The target is a DprA winged helix domain-containing protein from an unclassified Boseongicola.

Target sequence, possibly a single domain: MDALDALEIATAYLRAAAPEFTVKDFSMNTGLNLDLATVTLDALASIGALEAGVGKGWDRSYVIKNRPSQRHGSF

Starting nanobody, numbered sequentially along its chain: QVQLQESGGGLVQPGGSLRLSCAASGTDVVLNSMGWYRQAPGKERELVASIFNVGIPTYAESVEGRFTISRDNVKNTLYLQMNSLKPEDTAMYYCRDYTRDSWGQGTQVTVSS

A model of the two together, with the target as the first chain:
């Protein structure tokens, strides 16, 4: 699965996700592996959609800053 | 080895309905996160609907309220119920297992009067 596909899946997931979640939660719920999940979540944090929290690996947390609406929207 | 096979496509008039099926083997549909994609001629493939591991569905804006993604653990099958079909829904539809990163072969949906 390439990075663009992973980003599309992640954006869809964020519409329904809990406000705070870990890499483990995201990976389990989306089916994306640890490496791809981490890269995808850090990319979303870099553009301000998420705020990266504390923790390492599976325990690294993120907070949703801008939840996408059910209509197509930008972050 | 994961195998996904779509069926249920066809020719339908605008306003009609179809239900697509994605029969799976080598994976458990109810344990995995999966989705439906579509690709119209001359366009890029787009994500239409997802169902995440715990059963939470999400949809593209263009199909929200018209399409419903679901799954049946007894038949190990993913579904896409498509209502109020429009000509712009004409495309090849593909199921994908996100966990295994596997694709089906596609089923054609054509909406034409």
């Amino acid at each position: 699965m390439d990075a663009l596909d992973a980003l599309e899946i992640a954006t869809a997931y964020l519409r329904a996700a809990a406000p705070e979640f870990t890499v483990k939660d995201f990976s389990m719920n989306t089916g994306l592996n640890l490496d791809l999940a981490t890269v995808t979540l850090d990319a979303l944090a870099s553009i301000g959609a998420l705020e990266a929290g504390v923790g390492k690996g599976w325990d690294r947390s993120y907070v949703i800053k801008n939840r996408p609406s059910q209509r197509h929207g930008s972050f | 080895q994961v195998q996904l096979q779509e069926s249920g496509g066809g020719l339908v008039q605008p306003g009609g309905s179809l239900r697509l099926s994605c029969a799976a083997s080598g994976t458990d549909v109810v344990l995995n996160s999966m989705g439906w994609y579509r690709q119209a001629p001359g366009k890029e493939r787009e994500l239409v609907a997802s169902i995440f591991n715990v059963g939470i569905p999400t949809y593209a804006e263009s199909v929200e309220g018209r399409f419903t993604i679901s799954r049946d653990n007894v038949k190990n099958t993913l579904y896409l119920q498509m209502n109020s079909l429009k000509p712009e829904d004409t495309a090849m539809y593909y199921c994908r297992d996100y966990t295994r990163d596997s694709w089906g072969q596609g089923t054609q949906v054509t909406v034409s009067s």

Nothing here has been measured: every structure and outcome is a computed prediction.

Q: Suppose the binder carries F to Y at position 52, in CDR2. Does it become a poorer binder?

A: Yes, it is predicted to be poorer, so the starting design remains the incumbent. F52 packs against target I9, A12, Y13 and T30. Tyrosine hydrogen-bonds to the backbone of I9 and Y13 and gains contact with N29, but gives up packing on I9 and A12. The new bonds apparently do not repay that loss of nonpolar contact.

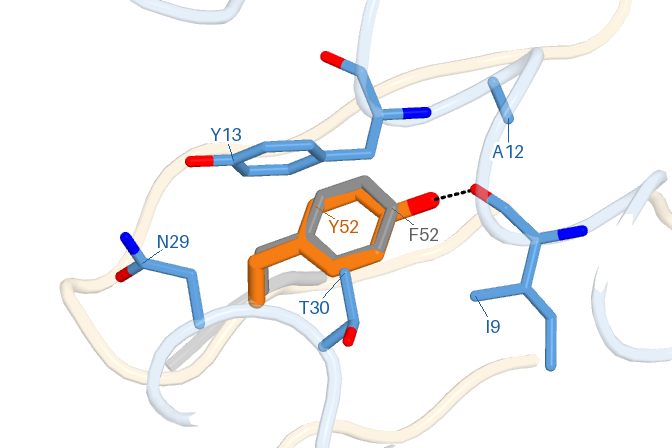
F to Y at position 52 beside target I9, A12, Y13, N29 and T30, with the old side chain gray, the new one orange and target residues blue. Dashes in these pictures mark polar contacts in a single prediction; the text goes by what most predictions agree on, which may be fewer bonds.

Q: What happens to binding with N to K at position 53, in CDR2, and T to S at position 99, in CDR3?

A: It likely stays put, and the incumbent stands. N53 rests on target N29, their backbones hydrogen-bonded, whereas lysine only grazes M28 and N29. Serine settles against target G31, which threonine merely brushes. The changes may offset each other, or both may matter little.

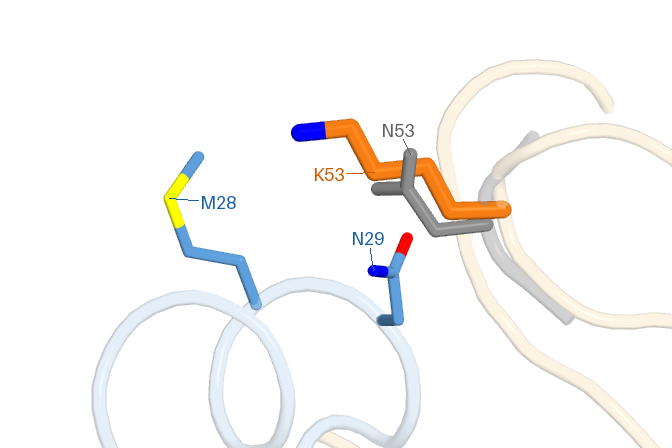
N to K at position 53, with target M28 and N29.

Q: Do S to G at position 50 and Y to W at position 59, in CDR2, plus T to V at position 99, strengthen or weaken the complex?

A: They are predicted to weaken it greatly, and are dropped. In the incumbent, S50 and T99 lightly touch target A12 and G31 respectively, and the backbone of Y59 hydrogen-bonds to target R15. The candidate has no reliable modelled placement, so no single substitution can be blamed.

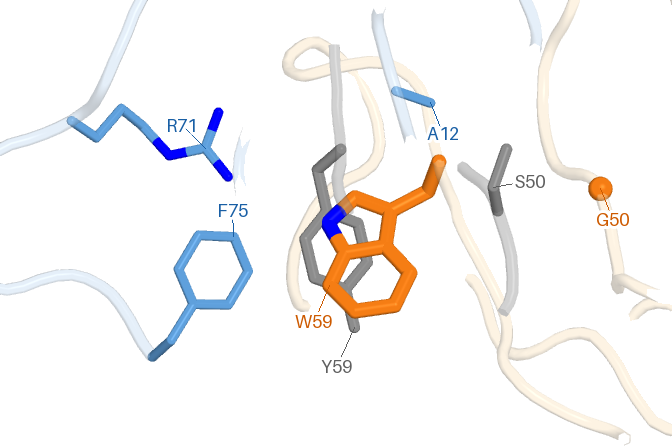
Y to W at position 59 and S to G at position 50, with target A12, R71 and F75.

Q: Suppose V to D at position 54, in CDR2, is present. Does the binder become poorer?

A: No, it is predicted to be better, and this candidate becomes the incumbent. Both side chains only skim target N29, so the contacts do not explain the gain. Aspartate may simply suit a water-exposed edge better than valine.

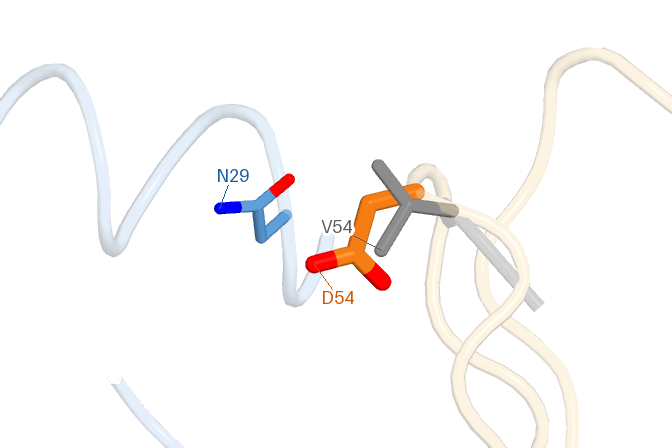
V to D at position 54, with target N29.

Q: What happens to binding with Y to F at position 98 and T to R at position 99, both in CDR3?

A: It likely goes up, and both are carried forward. Phenylalanine keeps tyrosine's packing on target I9 but loses M1. Arginine improves on threonine's faint contact, lying against target G31 and hydrogen-bonding to the backbone of M28. A helix ends here, and its exposed carbonyls could welcome a positive side chain, though the credit belongs to the pair.

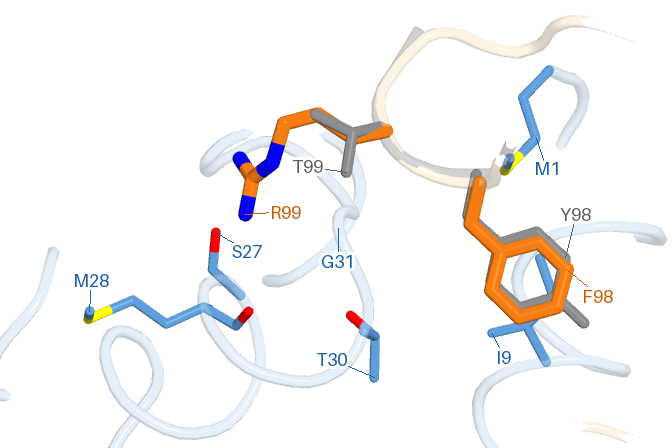
Y to F at position 98 and T to R at position 99, with target M1, I9, M28 and G31.

Q: Do N to L at position 53 and T to V at position 58, both in CDR2, strengthen or weaken the complex?

A: Neither, by prediction, so the incumbent stays. Leucine still touches target N29 but lacks the hydrogen bonds N53 makes to the M28 and N29 backbone. Valine keeps threonine's contact with target A12 and adds R15. Binder S33 and F52 lose packing on target T30, as binder R96 does on D5, with no evident net cost.

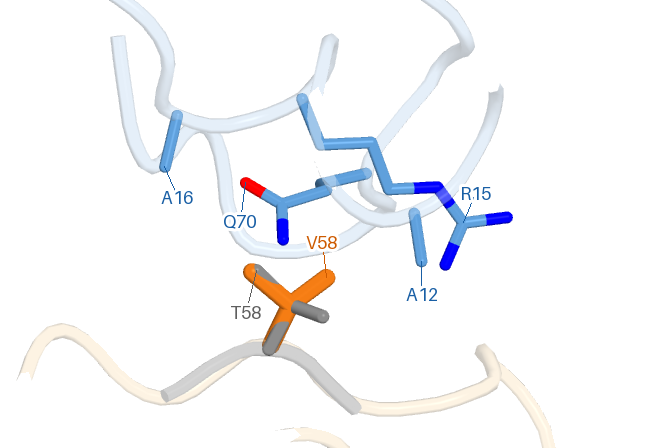
T to V at position 58, with target A12, R15, A16 and Q70.

Q: Suppose R to D at position 99 is present. Does the binder become poorer?

A: Yes, far poorer in the prediction, and arginine is kept. The candidate finds no convincing fit on the target. Aspartate is shorter and cannot donate arginine's hydrogen bond to target M28. Since the earlier threonine is tolerated without that bond, negative charge near the carbonyls at the helix end is probably part of the trouble.

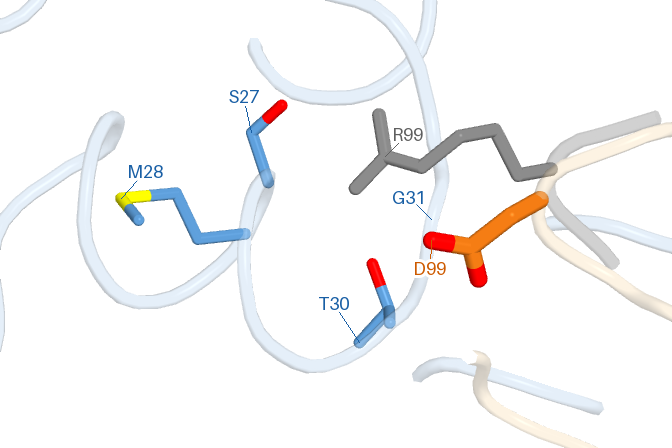
R to D at position 99, laid onto the incumbent's pose, with target S27, M28, T30 and G31.

Q: What happens to binding with N to L at position 53 and I to L at position 56, in CDR2?

A: It likely stays put, and neither is adopted here. L53 loses asparagine's hydrogen bonds and only brushes target M28 and N29. Position 56 makes marginal contact with target A16 as either isomer, so the pair adds no close packing.

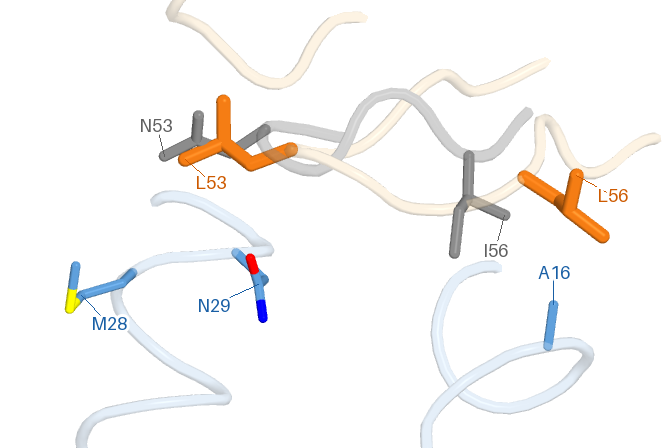
N to L at position 53 and I to L at position 56, with target A16, M28 and N29.

Q: Does N to V at position 53 strengthen or weaken the complex?

A: It is predicted to do neither, leaving the incumbent in place. Valine sits against target N29 without the hydrogen bonds to M28 and N29, and binder F52 loses contact with target I9. This single substitution suggests that asparagine's polar contacts are dispensable, perhaps because they merely replace bonds to water.

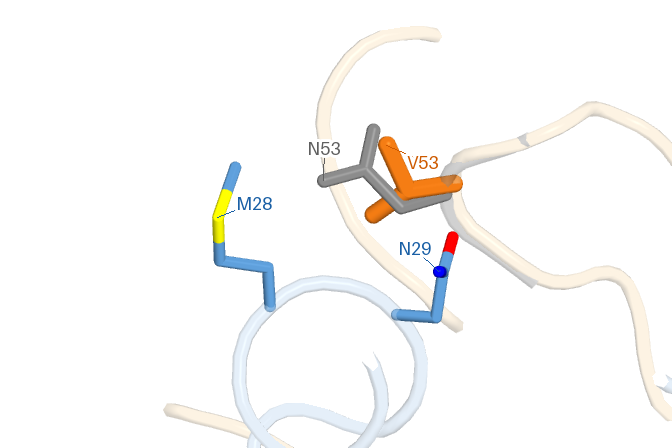
N to V at position 53, with target M28 and N29.

Q: Suppose S to L at position 33, in CDR1, and F to W at position 52 are present. Does the binder become poorer?

A: Yes, it is predicted to be much poorer, and both are discarded. S33 hydrogen-bonds to the backbone of target N29 and touches T30, while F52 nestles among I9, A12, Y13, N29 and T30. No dependable arrangement emerges for the candidate. Enlarging both side chains plausibly crowds this patch, and leucine also removes serine's hydroxyl, but their shares cannot be separated.

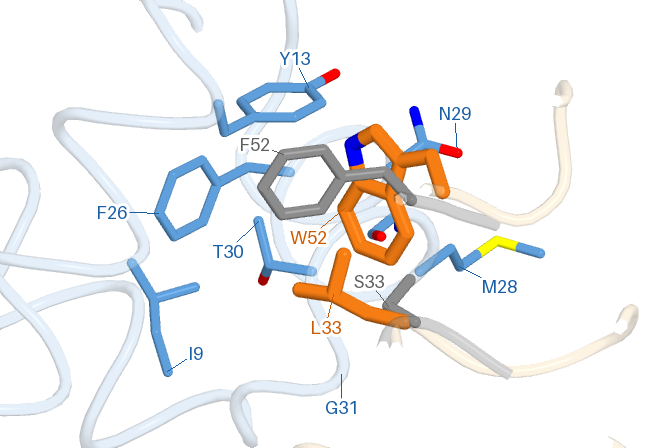
F to W at position 52 and S to L at position 33, laid onto the incumbent's pose, with target I9, Y13, N29 and T30.

Q: What happens to binding with Y to W at position 59 alone?

A: It likely goes down, so tyrosine stays. The backbone hydrogen bond to target R15 disappears, and tryptophan only grazes target F75. Binder N53 also loses its backbone bond with target N29. The larger ring may nudge CDR2 out of position.

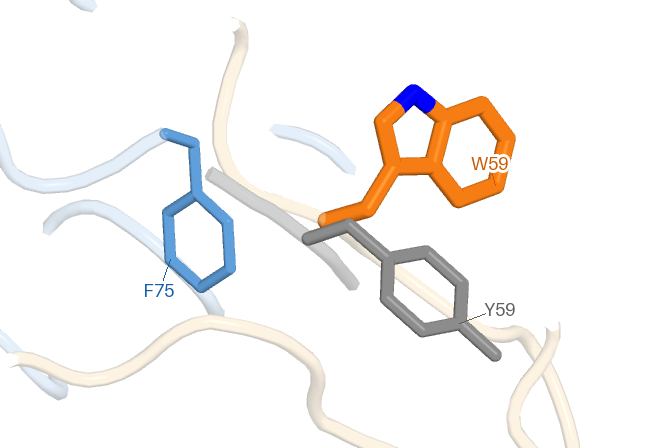
Y to W at position 59, with target F75.

Q: Do L to V at position 31, in CDR1, N to L at position 53 and I to L at position 56 strengthen or weaken the complex?

A: They are predicted to strengthen it, and all three join the incumbent. L53 gives up asparagine's hydrogen bond to target M28, but packs on M28 and N29 and keeps the backbone bond with N29. L56 now rests firmly on target A16. The two leucines without V31 make no difference in the earlier candidate, so V31 appears to tip the balance. Neither residue at position 31 holds a lasting target contact, which suggests an indirect effect on how the loops sit.

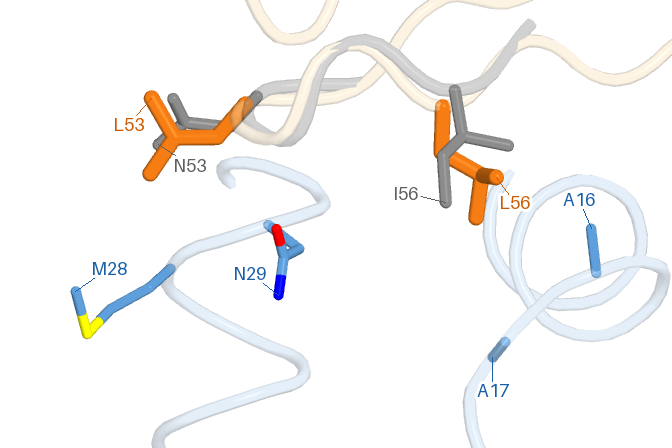
N to L at position 53 and I to L at position 56, with target A16, A17, M28 and N29.

Q: Suppose R to V at position 96, in CDR3, is present. Does the binder become poorer?

A: Yes, far poorer by prediction, and R96 is retained. Arginine packs against target M1 and D5 and forms a salt bridge with D5, whereas short, uncharged valine keeps no stable contact. Binder framework residue R45 picks up a salt bridge to D5 but apparently cannot compensate, and binder L53 loses its backbone bond with target N29.

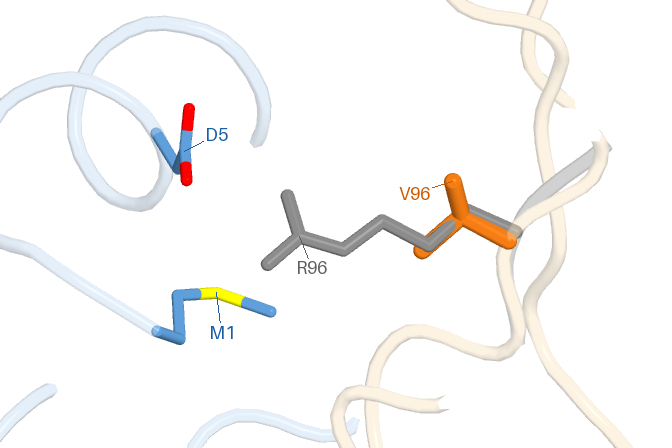
R to V at position 96, with target M1 and D5.

Q: What happens to binding with P to K at position 57, in CDR2?

A: It likely goes up, and the candidate takes over as incumbent. Neither residue touches the target consistently. However, binder D54 now hydrogen-bonds to target Y13 and packs against Y13 and N29. Removing proline's backbone constraint may let the loop settle closer.

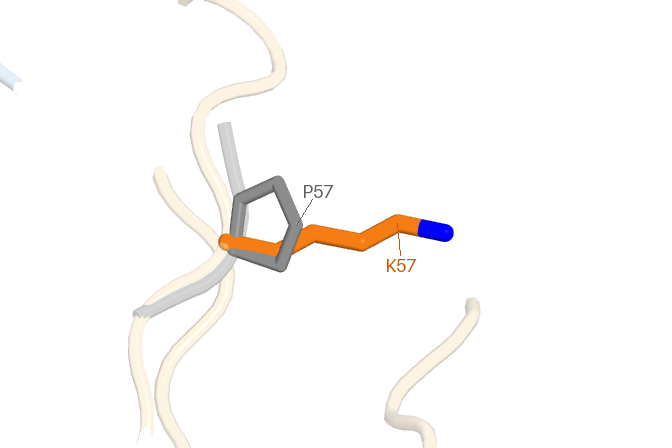
P to K at position 57, with no target residue near enough to draw.

Q: Does S to R at position 33 strengthen or weaken the complex?

A: It is predicted to weaken it severely, so serine stays. Serine fits against target T30 while bonding to the N29 backbone, but with arginine the binder cannot be placed with confidence. Lack of room is a likely reason, and would also fit the earlier candidate containing L33.

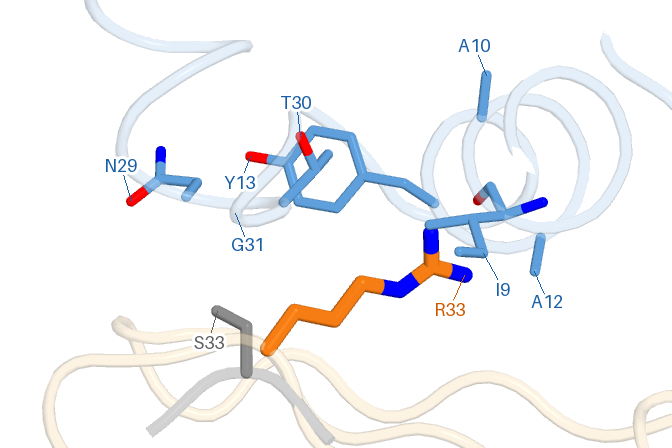
S to R at position 33, laid onto the incumbent's pose, with target I9, Y13, N29 and T30.

Q: Suppose L to P at position 53, L to W at position 56 and D to S at position 101, in CDR3, are present. Does the binder become poorer?

A: Yes, it is predicted to be much poorer, and none is kept. In the incumbent, L53 lies against target M28 and N29, L56 covers Y13, A16 and A17, and D101 touches M1 and hydrogen-bonds to its backbone. The candidate's position is too uncertain to show whether proline's rigidity, tryptophan's bulk or the lost charge matters most.

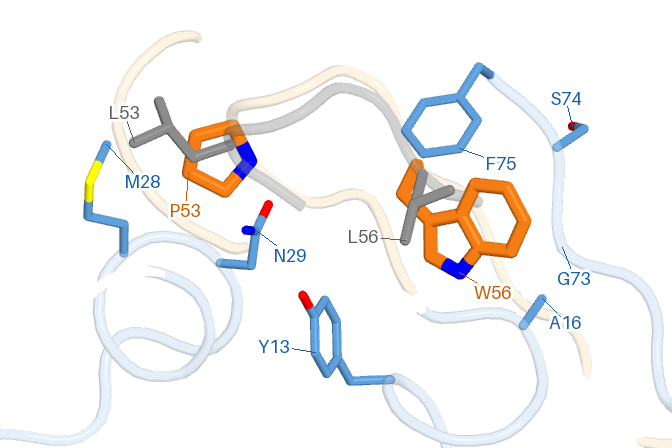
L to W at position 56 and L to P at position 53, with target Y13, A16, M28 and N29.

Q: What happens to binding with L to P at position 53 alone?

A: It likely falls sharply, and leucine stays. Proline still touches target N29 but loses the backbone bond with it and the packing on M28. Binder D54 gains a backbone bond to N29, while binder R96 loses packing on target M1 and D5. Valine is tolerated at position 53 without that hydrogen bond, so proline probably does further harm by distorting the loop. It could account for the previous result by itself.

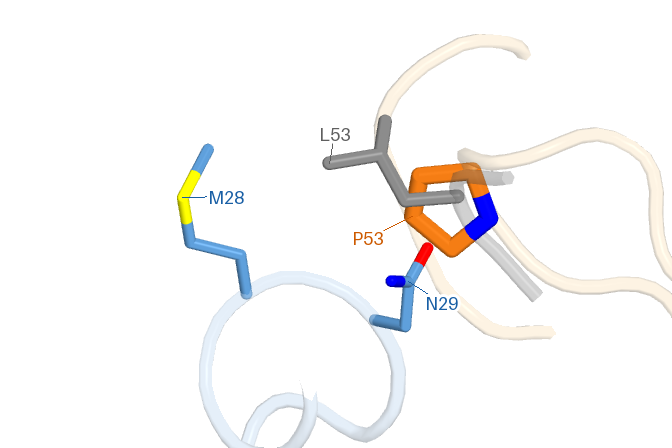
L to P at position 53, with target M28 and N29.

Q: Does Y to G at position 59 strengthen or weaken the complex?

A: Neither, as modelled, and the incumbent keeps tyrosine. Glycine loses the backbone bond to target R15 and only skims R15, Q70 and F75. Both the ring and the bond therefore seem expendable, which points to bulk as tryptophan's problem here.

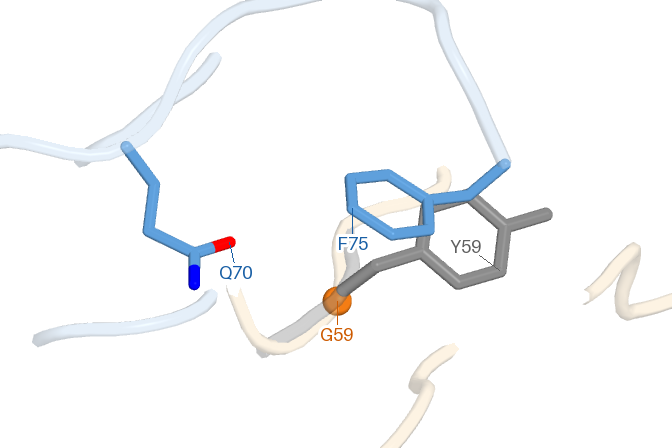
Y to G at position 59, with target Q70 and F75.

The best design overall is this incumbent, carrying V31, L53, D54, L56, K57, F98 and R99. It is predicted to bind far better than the start, with a confidently modelled interface.

Final sequence: QVQLQESGGGLVQPGGSLRLSCAASGTDVVVNSMGWYRQAPGKERELVASIFLDGLKTYAESVEGRFTISRDNVKNTLYLQMNSLKPEDTAMYYCRDFRRDSWGQGTQVTVSS

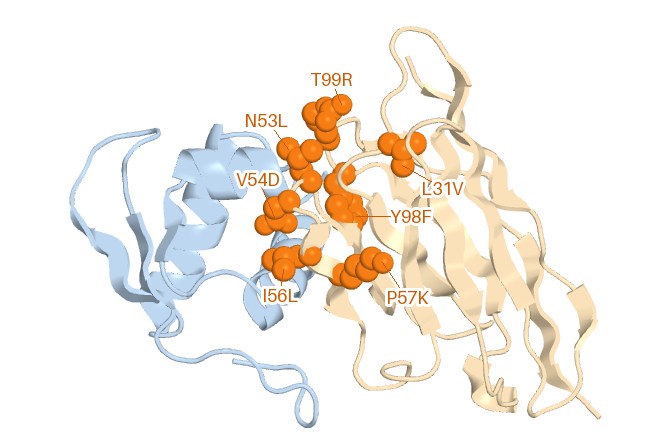
The whole final complex, with the target pale blue, the binder pale orange and side chains that differ from the start as orange spheres.

For this target, the predictions favor close, largely nonpolar packing against its helices. Binder F52 lies among target A12, Y13, N29 and T30, with L53 on M28 and N29, L56 on Y13, A16 and A17, and F98 on I9. Binder L47 and T58 add contacts at target E8 and A12, and E61 meets Q70 and R71.

The favored polar anchors are a small serine at binder position 33, bonded to the target N29 backbone, and a long, positive arginine at 96, paired with target D5. Binder D54 bonds to target Y13, D101 holds the M1 backbone, and R99 ends up simply resting on G31. Away from the contact surface, V31 and K57 are favored, probably for their effects on loop shape.

The predictions argue against bulk at binder position 33, tyrosine at 52, proline at 53, tryptophan at 59, loss of arginine at 96 and aspartate at 99. Position 53 otherwise accepts varied side chains, and 59 can shrink at no predicted cost.